# Mutations in a nanobody modelled against a DUF1488 protein

The target is a DUF1488 domain-containing protein from Pseudomonadota: MSGRTEGPWAYQEQSDAYTHIVRGPNNRFICQLSQDSSGEIERTARLISAAPEMRDELQMLCDVLEAGADPLPVEVDARIAFARAAIAKANGEQP

The starting binder is a nanobody (VHH): QLQLVESGGGLVQPGGSLRLSCEASGFTVTRYLMAWYRQAPGKQRELVAFIIDNGYINYADSVKGRFTISRDNAKNTVYLQMNSLRPEDTAIYYCAKIERLSDGRLDDYWGKGTPVTVSS

The predicted pose of the binder on its target:
Amino acid sequence: MSGRTEGPWAYQEQSDAYTHIVRGPNNRFICQLSQDSSGEIERTARLISAAPEMRDELQMLCDVLEAGADPLPVEVDARIAFARAAIAKANGEQP
Amino acid sequence: QLQLVESGGGLVQPGGSLRLSCEASGFTVTRYLMAWYRQAPGKQRELVAFIIDNGYINYADSVKGRFTISRDNAKNTVYLQMNSLRPEDTAIYYCAKIERLSDGRLDDYWGKGTPVTVSS
């Protein structure tokens, strides 16, 4: 039984540079970070918003690497692609 | 019904350029991982480039700097611009749609391919 809100999570885009909220599916509130306009907290919130994808893709990469000698080339390529997408989300790079 | 149709392949001299197109129907290309693969005779199919739903792009080392993947949502088409072509780029080029299922497993769908020959 899962004890946490499943992803995807997202940084709430808004016109107010001081408010930093991460939300899950169906607009479910996940967290609000410190008010700050410096950009540091926004970057931190975006990292947090990528947590579900980073956890899931890290798990899948571990599974592929631990399965032995014959992963399909397409599976390795796709796992790398999705892992890099999760990293990009965490870094606040293109949505 | 899903369909991927590649076009734009052909015969070209070394150093030349080609633009491959992959027109999709039955789904929206910007919502999935779209990839170009290639397969030379007697060799395993290998990744050339991919673009994922959020726009992140990656290339195989062998084509980095020479090939560019892009997409056009209005035409529901994925492109591969191939510049500075070499004989070792000779292959059948395949467009693929790769979907991440809800449990994390992958499902893939492939076009029929378009042949590219780089030769004097």

The site is a largely helical face of the target, where nonpolar Val74, Ala78, Ala81 and Phe82 lie among charged Glu57, Glu75, Asp77, Arg79 and Arg84. The nanobody meets it with all three CDR loops and part of its framework. Numbering is sequential along each chain and follows no antibody scheme.

All structures and binding changes are computed, not measured in the laboratory. Each design is made from, and compared with, the best one so far, called the parent.

## Ile98 to Ser and Arg105 to Gln

In CDR3, Ile98 rests against target Val74, while Arg105 grazes target Arg79. The double mutant is predicted to engage the target less tightly than the parent, and it has no reliable pose. Lost nonpolar contact at position 98 is a plausible cause, though the two mutations are not separated.

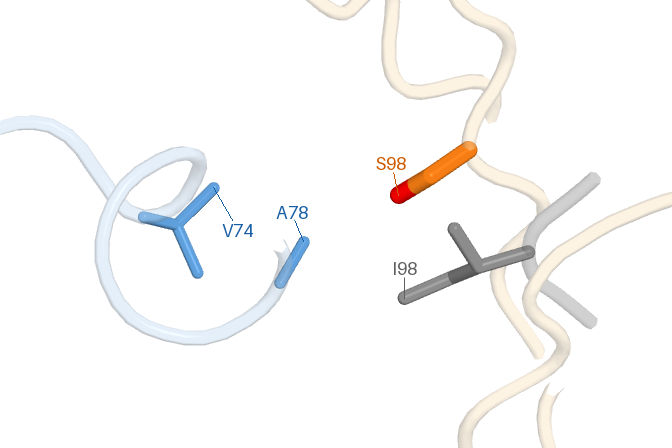
Ile98 to Ser near target Val74 and Ala78, with the old side chain gray, the new one orange and target residues blue. These views use one predicted model apiece and draw its polar contacts as dashes; a bond that most other predictions lack is treated as absent in the text.

## Gly104 to Trp

Gly104 in CDR3 makes a backbone hydrogen bond to target Arg79. The computed verdict on tryptophan here is detrimental. No dependable pose emerges, perhaps because the loop needs glycine's flexibility or lacks room for a large ring.

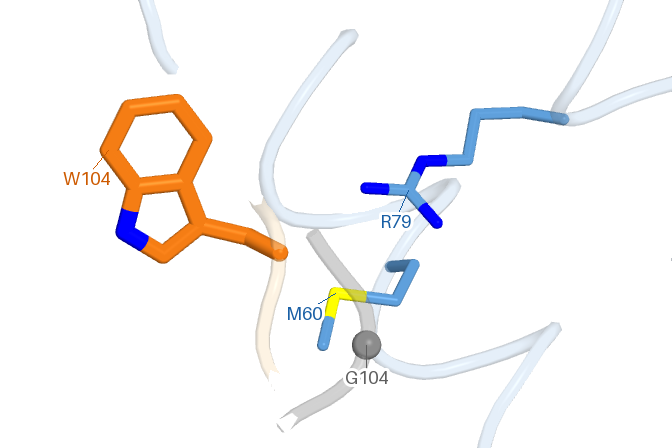
Gly104 to Trp, laid onto the parent's pose, with target Met60 and Arg79.

## Arg31 to Asp and Asn58 to Asp

Neither Arg31 in CDR1 nor Asn58 in CDR2 touches the target consistently. Introducing both aspartates is predicted to raise binding greatly, and this design becomes the parent. Neither new residue makes a lasting contact, and framework Tyr37 loses its packing against target Val74, so direct contacts do not explain the gain. The added negative charge may act at longer range.

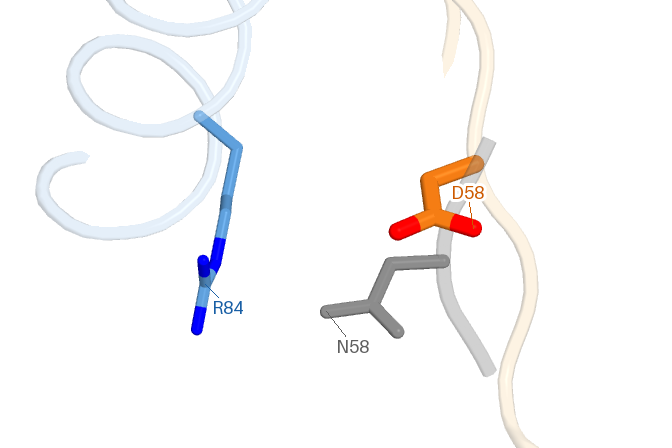
Asn58 to Asp, with target Arg84.

## Ile52 to Tyr and Gly55 to Trp

In CDR2, Ile52 lies against target Phe82 and Ala85, and Gly55 brushes target Pro95. Against the parent, this pair is expected to lose on binding. Tyr52 keeps the same partners, Trp55 reaches target Ala88, Lys89 and Glu93, and binder Arg100 gains a salt bridge to target Asp56. However, binder Tyr56 leaves target Ala88, suggesting that the added bulk displaces useful packing.

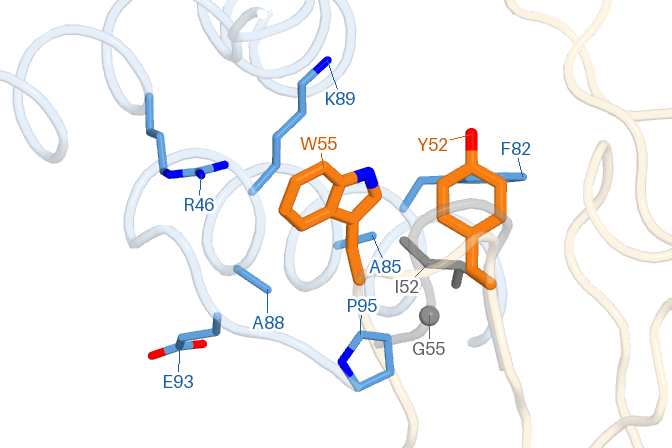
Ile52 to Tyr and Gly55 to Trp, with the parent laid onto the new pose, near target Phe82, Ala85, Ala88, Lys89 and Glu93.

## Arg105 to Ser

Binder Arg105 has only a glancing contact with target Arg79. The serine variant is modelled to engage the target about as tightly as the parent and is not kept. Ser105 skims the same residue, so the long, charged side chain appears to contribute little.

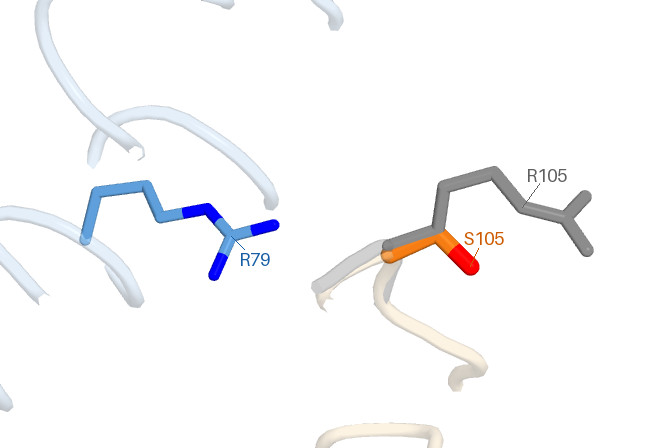
Arg105 to Ser, with target Arg79.

## Ile57 to Leu

Ile57 in CDR2 has no stable contact with the target. The prediction rates leucine as beneficial, and the mutation is carried forward. Leu57 has no regular partner either, so the effect may be indirect, perhaps through the positioning of neighbouring Tyr56.

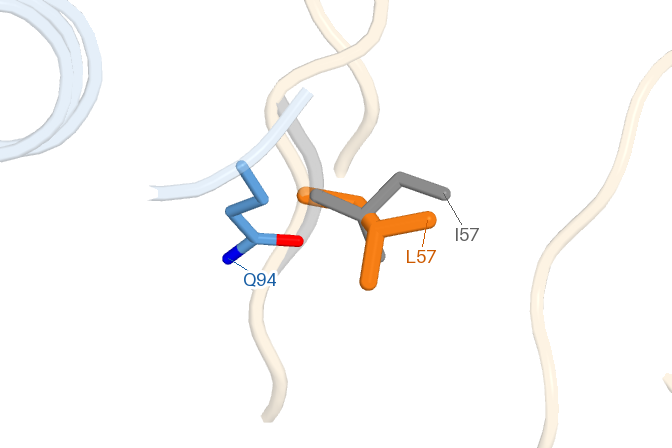
Ile57 to Leu, with target Gln94.

## Arg105 to Ser alongside Leu57

In the new parent, Arg105 still only grazes target Arg79. Introducing serine is expected to leave binding about unchanged, and the parent stays. The light contact persists, while binder Arg100 no longer sits close to the like charge of target Arg79. Any repulsion relieved seems too small to matter.

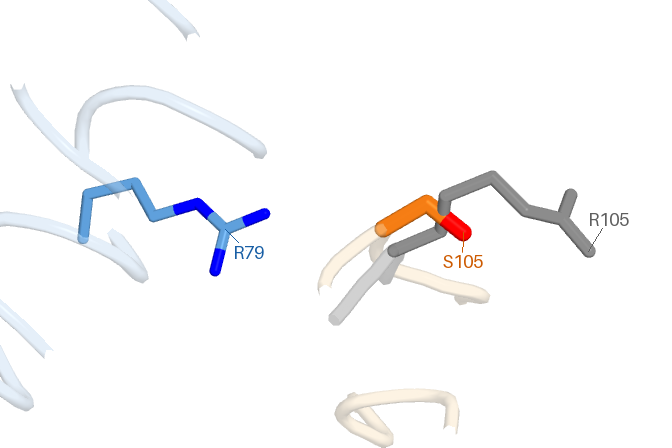
Arg105 to Ser in the Leu57 parent, with target Arg79.

## Asp107 to Leu

Asp107 in CDR3 makes no persistent target contact. Leucine is predicted to tie with the parent and is not adopted. Leu107 also finds no partner, although binder Asp108 now meets target Val74 and binder Arg100 moves away from the charge of target Arg79.

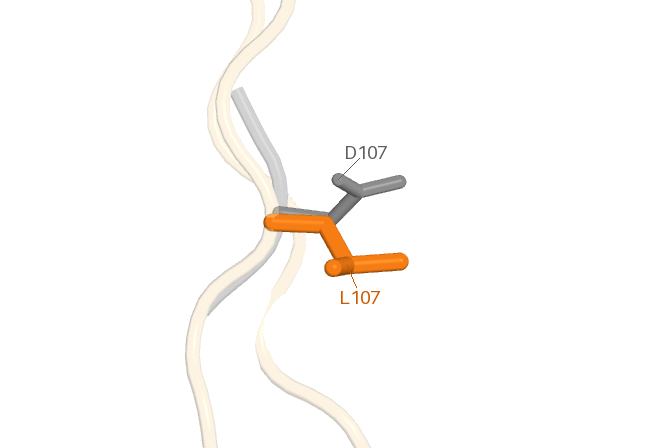
Asp107 to Leu, with no target residue near enough to draw.

## Phe50 to Met and Arg100 to Val

Phe50 in CDR2 covers target Ala81. Arg100 in CDR3 forms a salt bridge with target Glu57 and lies against target Phe82, near target Arg79. The double mutant is predicted to bind less tightly than the parent.

The pose shifts, with Met50 on target Asp77 and Ala78, Val100 on target Arg79, and binder Asp58 bridging to target Arg84. These contacts apparently fail to replace the Glu57 salt bridge and the original packing, though neither mutation can be blamed alone.

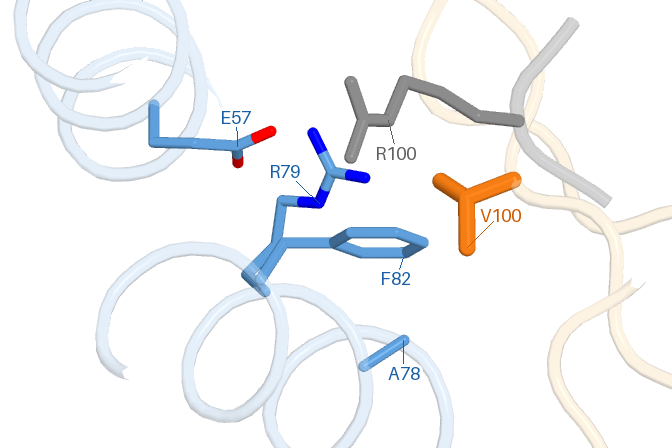
Arg100 to Val, with target Glu57, Ala78, Arg79 and Phe82.

## Leu106 to Lys and Asp107 to Leu

Binder Leu106 sits against target Glu75 and Arg79, while Asp107 has no regular partner. The computed verdict is beneficial, and this design becomes the parent.

CDR3 rearranges its contacts. Lys106 holds none, and Leu107 takes over at target Glu75. Binder Arg100 and Ser102 reach target Met60, and binder Asp108 meets target Val74. In exchange, binder Leu33 and Ile98 leave target Ala78, and Gly104 loses its hydrogen bond. Since Leu107 alone is neutral, the gain seems to require the change at 106, possibly because lysine favors solvent and lets the loop resettle.

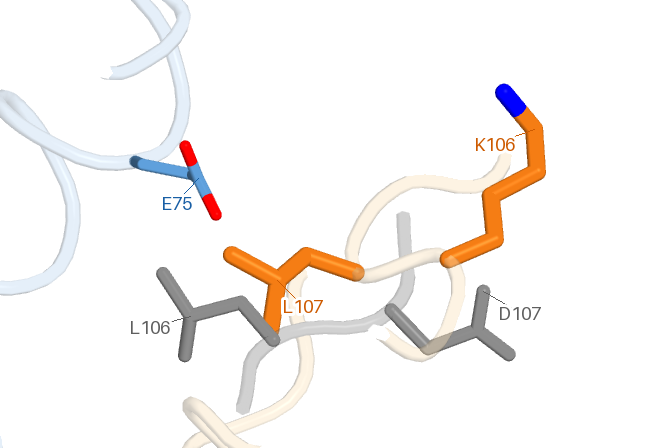
Leu106 to Lys and Asp107 to Leu, with the parent laid onto the new pose, beside target Glu75.

## Ile52 to Phe and Leu57 to Asn

Binder Ile52 contacts target Phe82 and Ala85, while Leu57 has no lasting contact. Introducing this pair is predicted to lower binding sharply, and no reliable pose remains. Both designs with an aromatic residue at 52 fare worse, which hints at crowding, but each carries a second mutation, and this one removes the favorable Leu57.

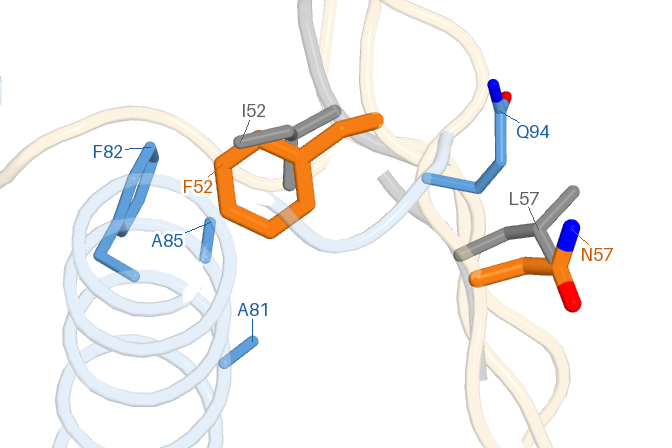
Ile52 to Phe and Leu57 to Asn, with target Ala81, Phe82, Ala85 and Gln94.

## Leu33 to Phe and Tyr56 to Arg

Leu33 in CDR1 touches target Phe82, and Tyr56 in CDR2 spans target Arg84, Ala85 and Ala88. Against the parent, this design is expected to lose heavily on binding. Its placement is uncertain. Phenylalanine may crowd the interface, and arginine would bring a like charge toward target Arg84.

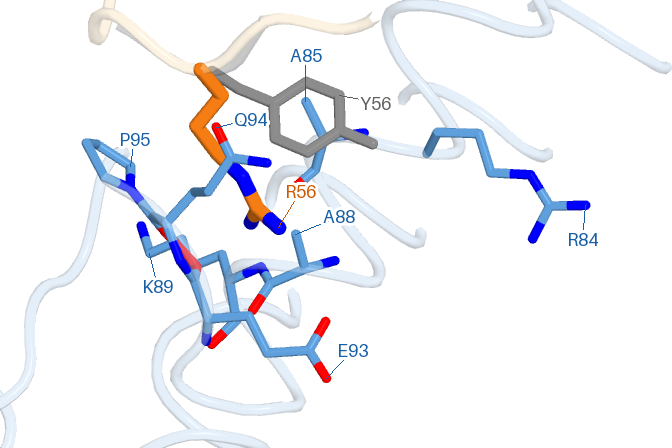
Tyr56 to Arg, laid onto the parent's pose, near target Arg84, Ala85, Ala88 and Lys89.

## Tyr56 to Asp

Here binder Tyr56, which lies across target Arg84, Ala85 and Ala88, changes alone. The aspartate variant is predicted to engage the target far less tightly than the parent, with no settled pose. A charge complementary to Arg84 thus seems a poor substitute for a broad ring over the two small alanines.

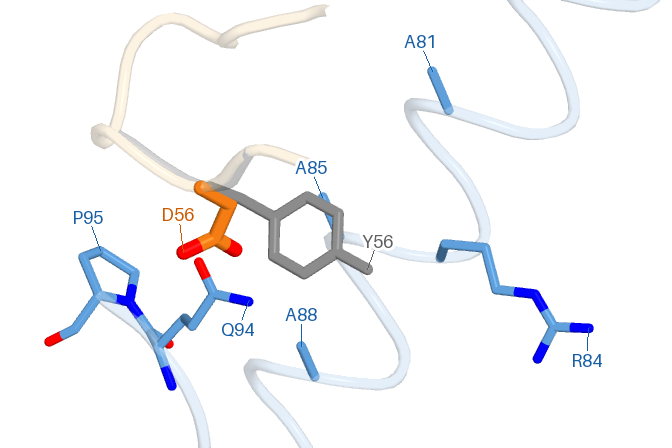
Tyr56 to Asp, laid onto the parent's pose, near target Ala81, Arg84, Ala85 and Ala88.

## Arg100 to Ser and Asp108 to Ile

Binder Arg100 now pairs with target Glu57, lies against target Met60 and Phe82, and makes a backbone hydrogen bond with target Arg79. Binder Asp108 touches target Val74. The computed verdict is strongly detrimental, and the pose is unresolved. Serine is probably too short to supply arginine's salt bridge and packing, though Ile108 may share the blame.

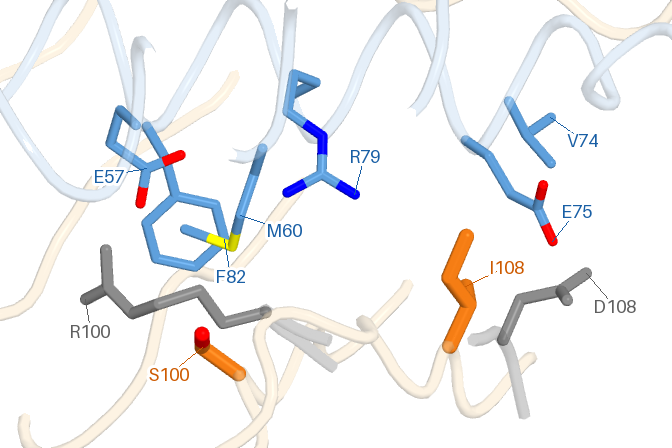
Arg100 to Ser and Asp108 to Ile, with target Glu57, Met60, Val74, Glu75, Arg79 and Phe82.

## Gly55 to Met and Arg100 to Phe

Binder Gly55 just reaches target Pro95, while Arg100 engages target Glu57, Met60, Arg79 and Phe82. Introducing both mutations is expected to lower binding greatly. No trustworthy pose results. Phenylalanine offers nonpolar surface but cannot pair with Glu57, a shortcoming it shares with valine and serine. Bulk at 55 may also be costly.

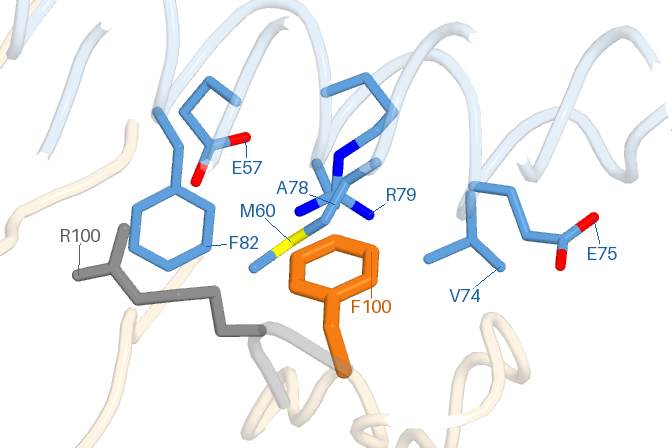
Arg100 to Phe, laid onto the parent's pose, near target Glu57, Met60, Arg79 and Phe82.

## Tyr56 to Arg and Ser102 to Asn

Binder Tyr56 covers target Arg84, Ala85 and Ala88, and Ser102 in CDR3 touches target Met60. Against the parent, this pair is predicted to lose by a wide margin. The binder cannot be placed reliably. Every design lacking Tyr56 fares similarly, which points to the missing ring and leaves the effect of Asn102 unknown.

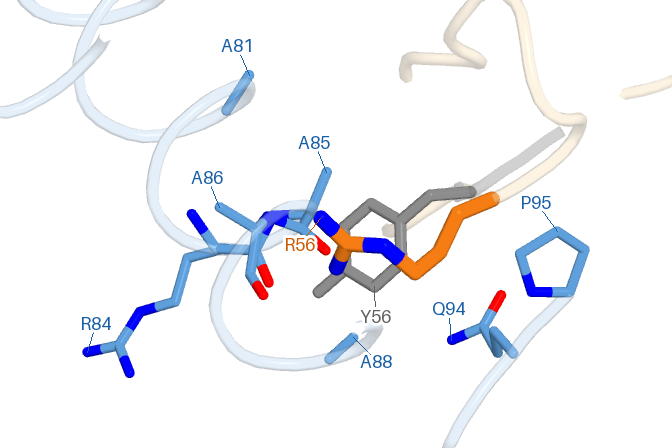
Tyr56 to Arg, laid onto the parent's pose, near target Arg84, Ala85, Ala86 and Ala88.

## Leu33 to Ile and Ile52 to Gly

Both binder residues contact target Phe82, and Ile52 also meets target Ala85. The double mutant is modelled to engage the target far less tightly than the parent and has no dependable pose. Removing one side chain and moving the other's branch point probably spoils the nonpolar fit around Phe82.

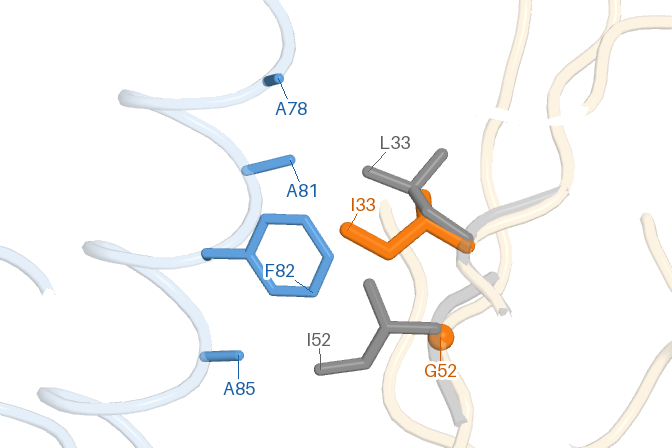
Leu33 to Ile and Ile52 to Gly, laid onto the parent's pose, with target Ala78, Ala81, Phe82 and Ala85.

## Asp31 to Arg

Binder Asp31 has no consistent target contact, and this mutation restores the starting residue. The computed verdict is strongly detrimental, with no reliable pose. Position 31 therefore matters by itself in this parent, although the contacts do not show why. Long-range electrostatics or CDR1 shape could be responsible. The separate contribution of Asp58 remains untested.

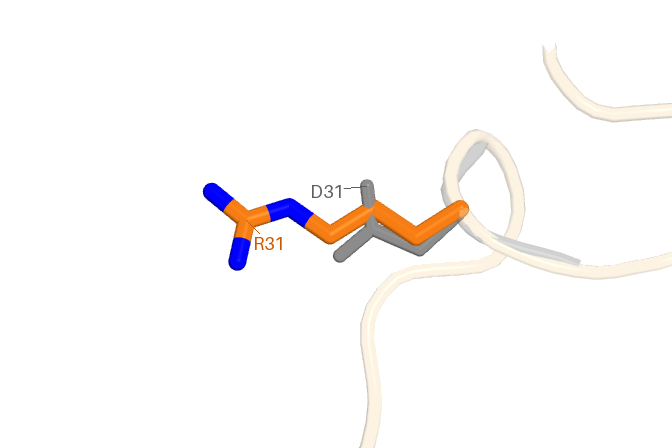
Asp31 to Arg, laid onto the parent's pose, with no target residue near enough to draw.

## The resulting binder

The best design overall has this sequence: QLQLVESGGGLVQPGGSLRLSCEASGFTVTDYLMAWYRQAPGKQRELVAFIIDNGYLDYADSVKGRFTISRDNAKNTVYLQMNSLRPEDTAIYYCAKIERLSDGRKLDYWGKGTPVTVSS

It carries Arg31 to Asp, Ile57 to Leu, Asn58 to Asp, Leu106 to Lys and Asp107 to Leu. Its predicted binding is far better than that of the starting nanobody, and its interface is modelled with confidence. Of the mutated residues, only Leu107 touches the target consistently.

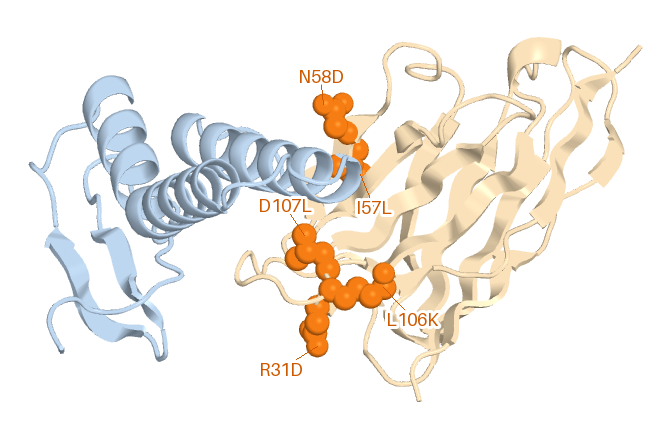
The whole final complex, with the target pale blue, the binder pale orange and side chains that differ from the start as orange spheres.

## What the target wants from a binder

The predictions favor close nonpolar packing along the target's helical face. Aliphatic Leu33 and Ile52 meet target Phe82, aromatic Phe50 covers target Ala81, and Ile98 sits on target Val74. The clearest case is the ring of Tyr56 across target Arg84, Ala85 and Ala88. Position 100 appears to need a long, positive side chain that pairs with target Glu57 while lying against target Met60 and Phe82. Framework Tyr37 and Leu47, never varied, hold target Asp77, while binder Ser102, Leu107 and Asp108 contact target Met60, Glu75 and Val74, respectively.

Away from direct contact, the predictions favor Asp31, Leu57, and Lys106 together with Leu107, and they tolerate serine at 105. They disfavor arginine at 31, tryptophan at 104 and a charged replacement for Tyr56. On the less certain evidence of paired mutations, they also disfavor replacing Arg100, adding bulk at 55, shrinking Ile98, or exchanging Ile52 for glycine or an aromatic residue.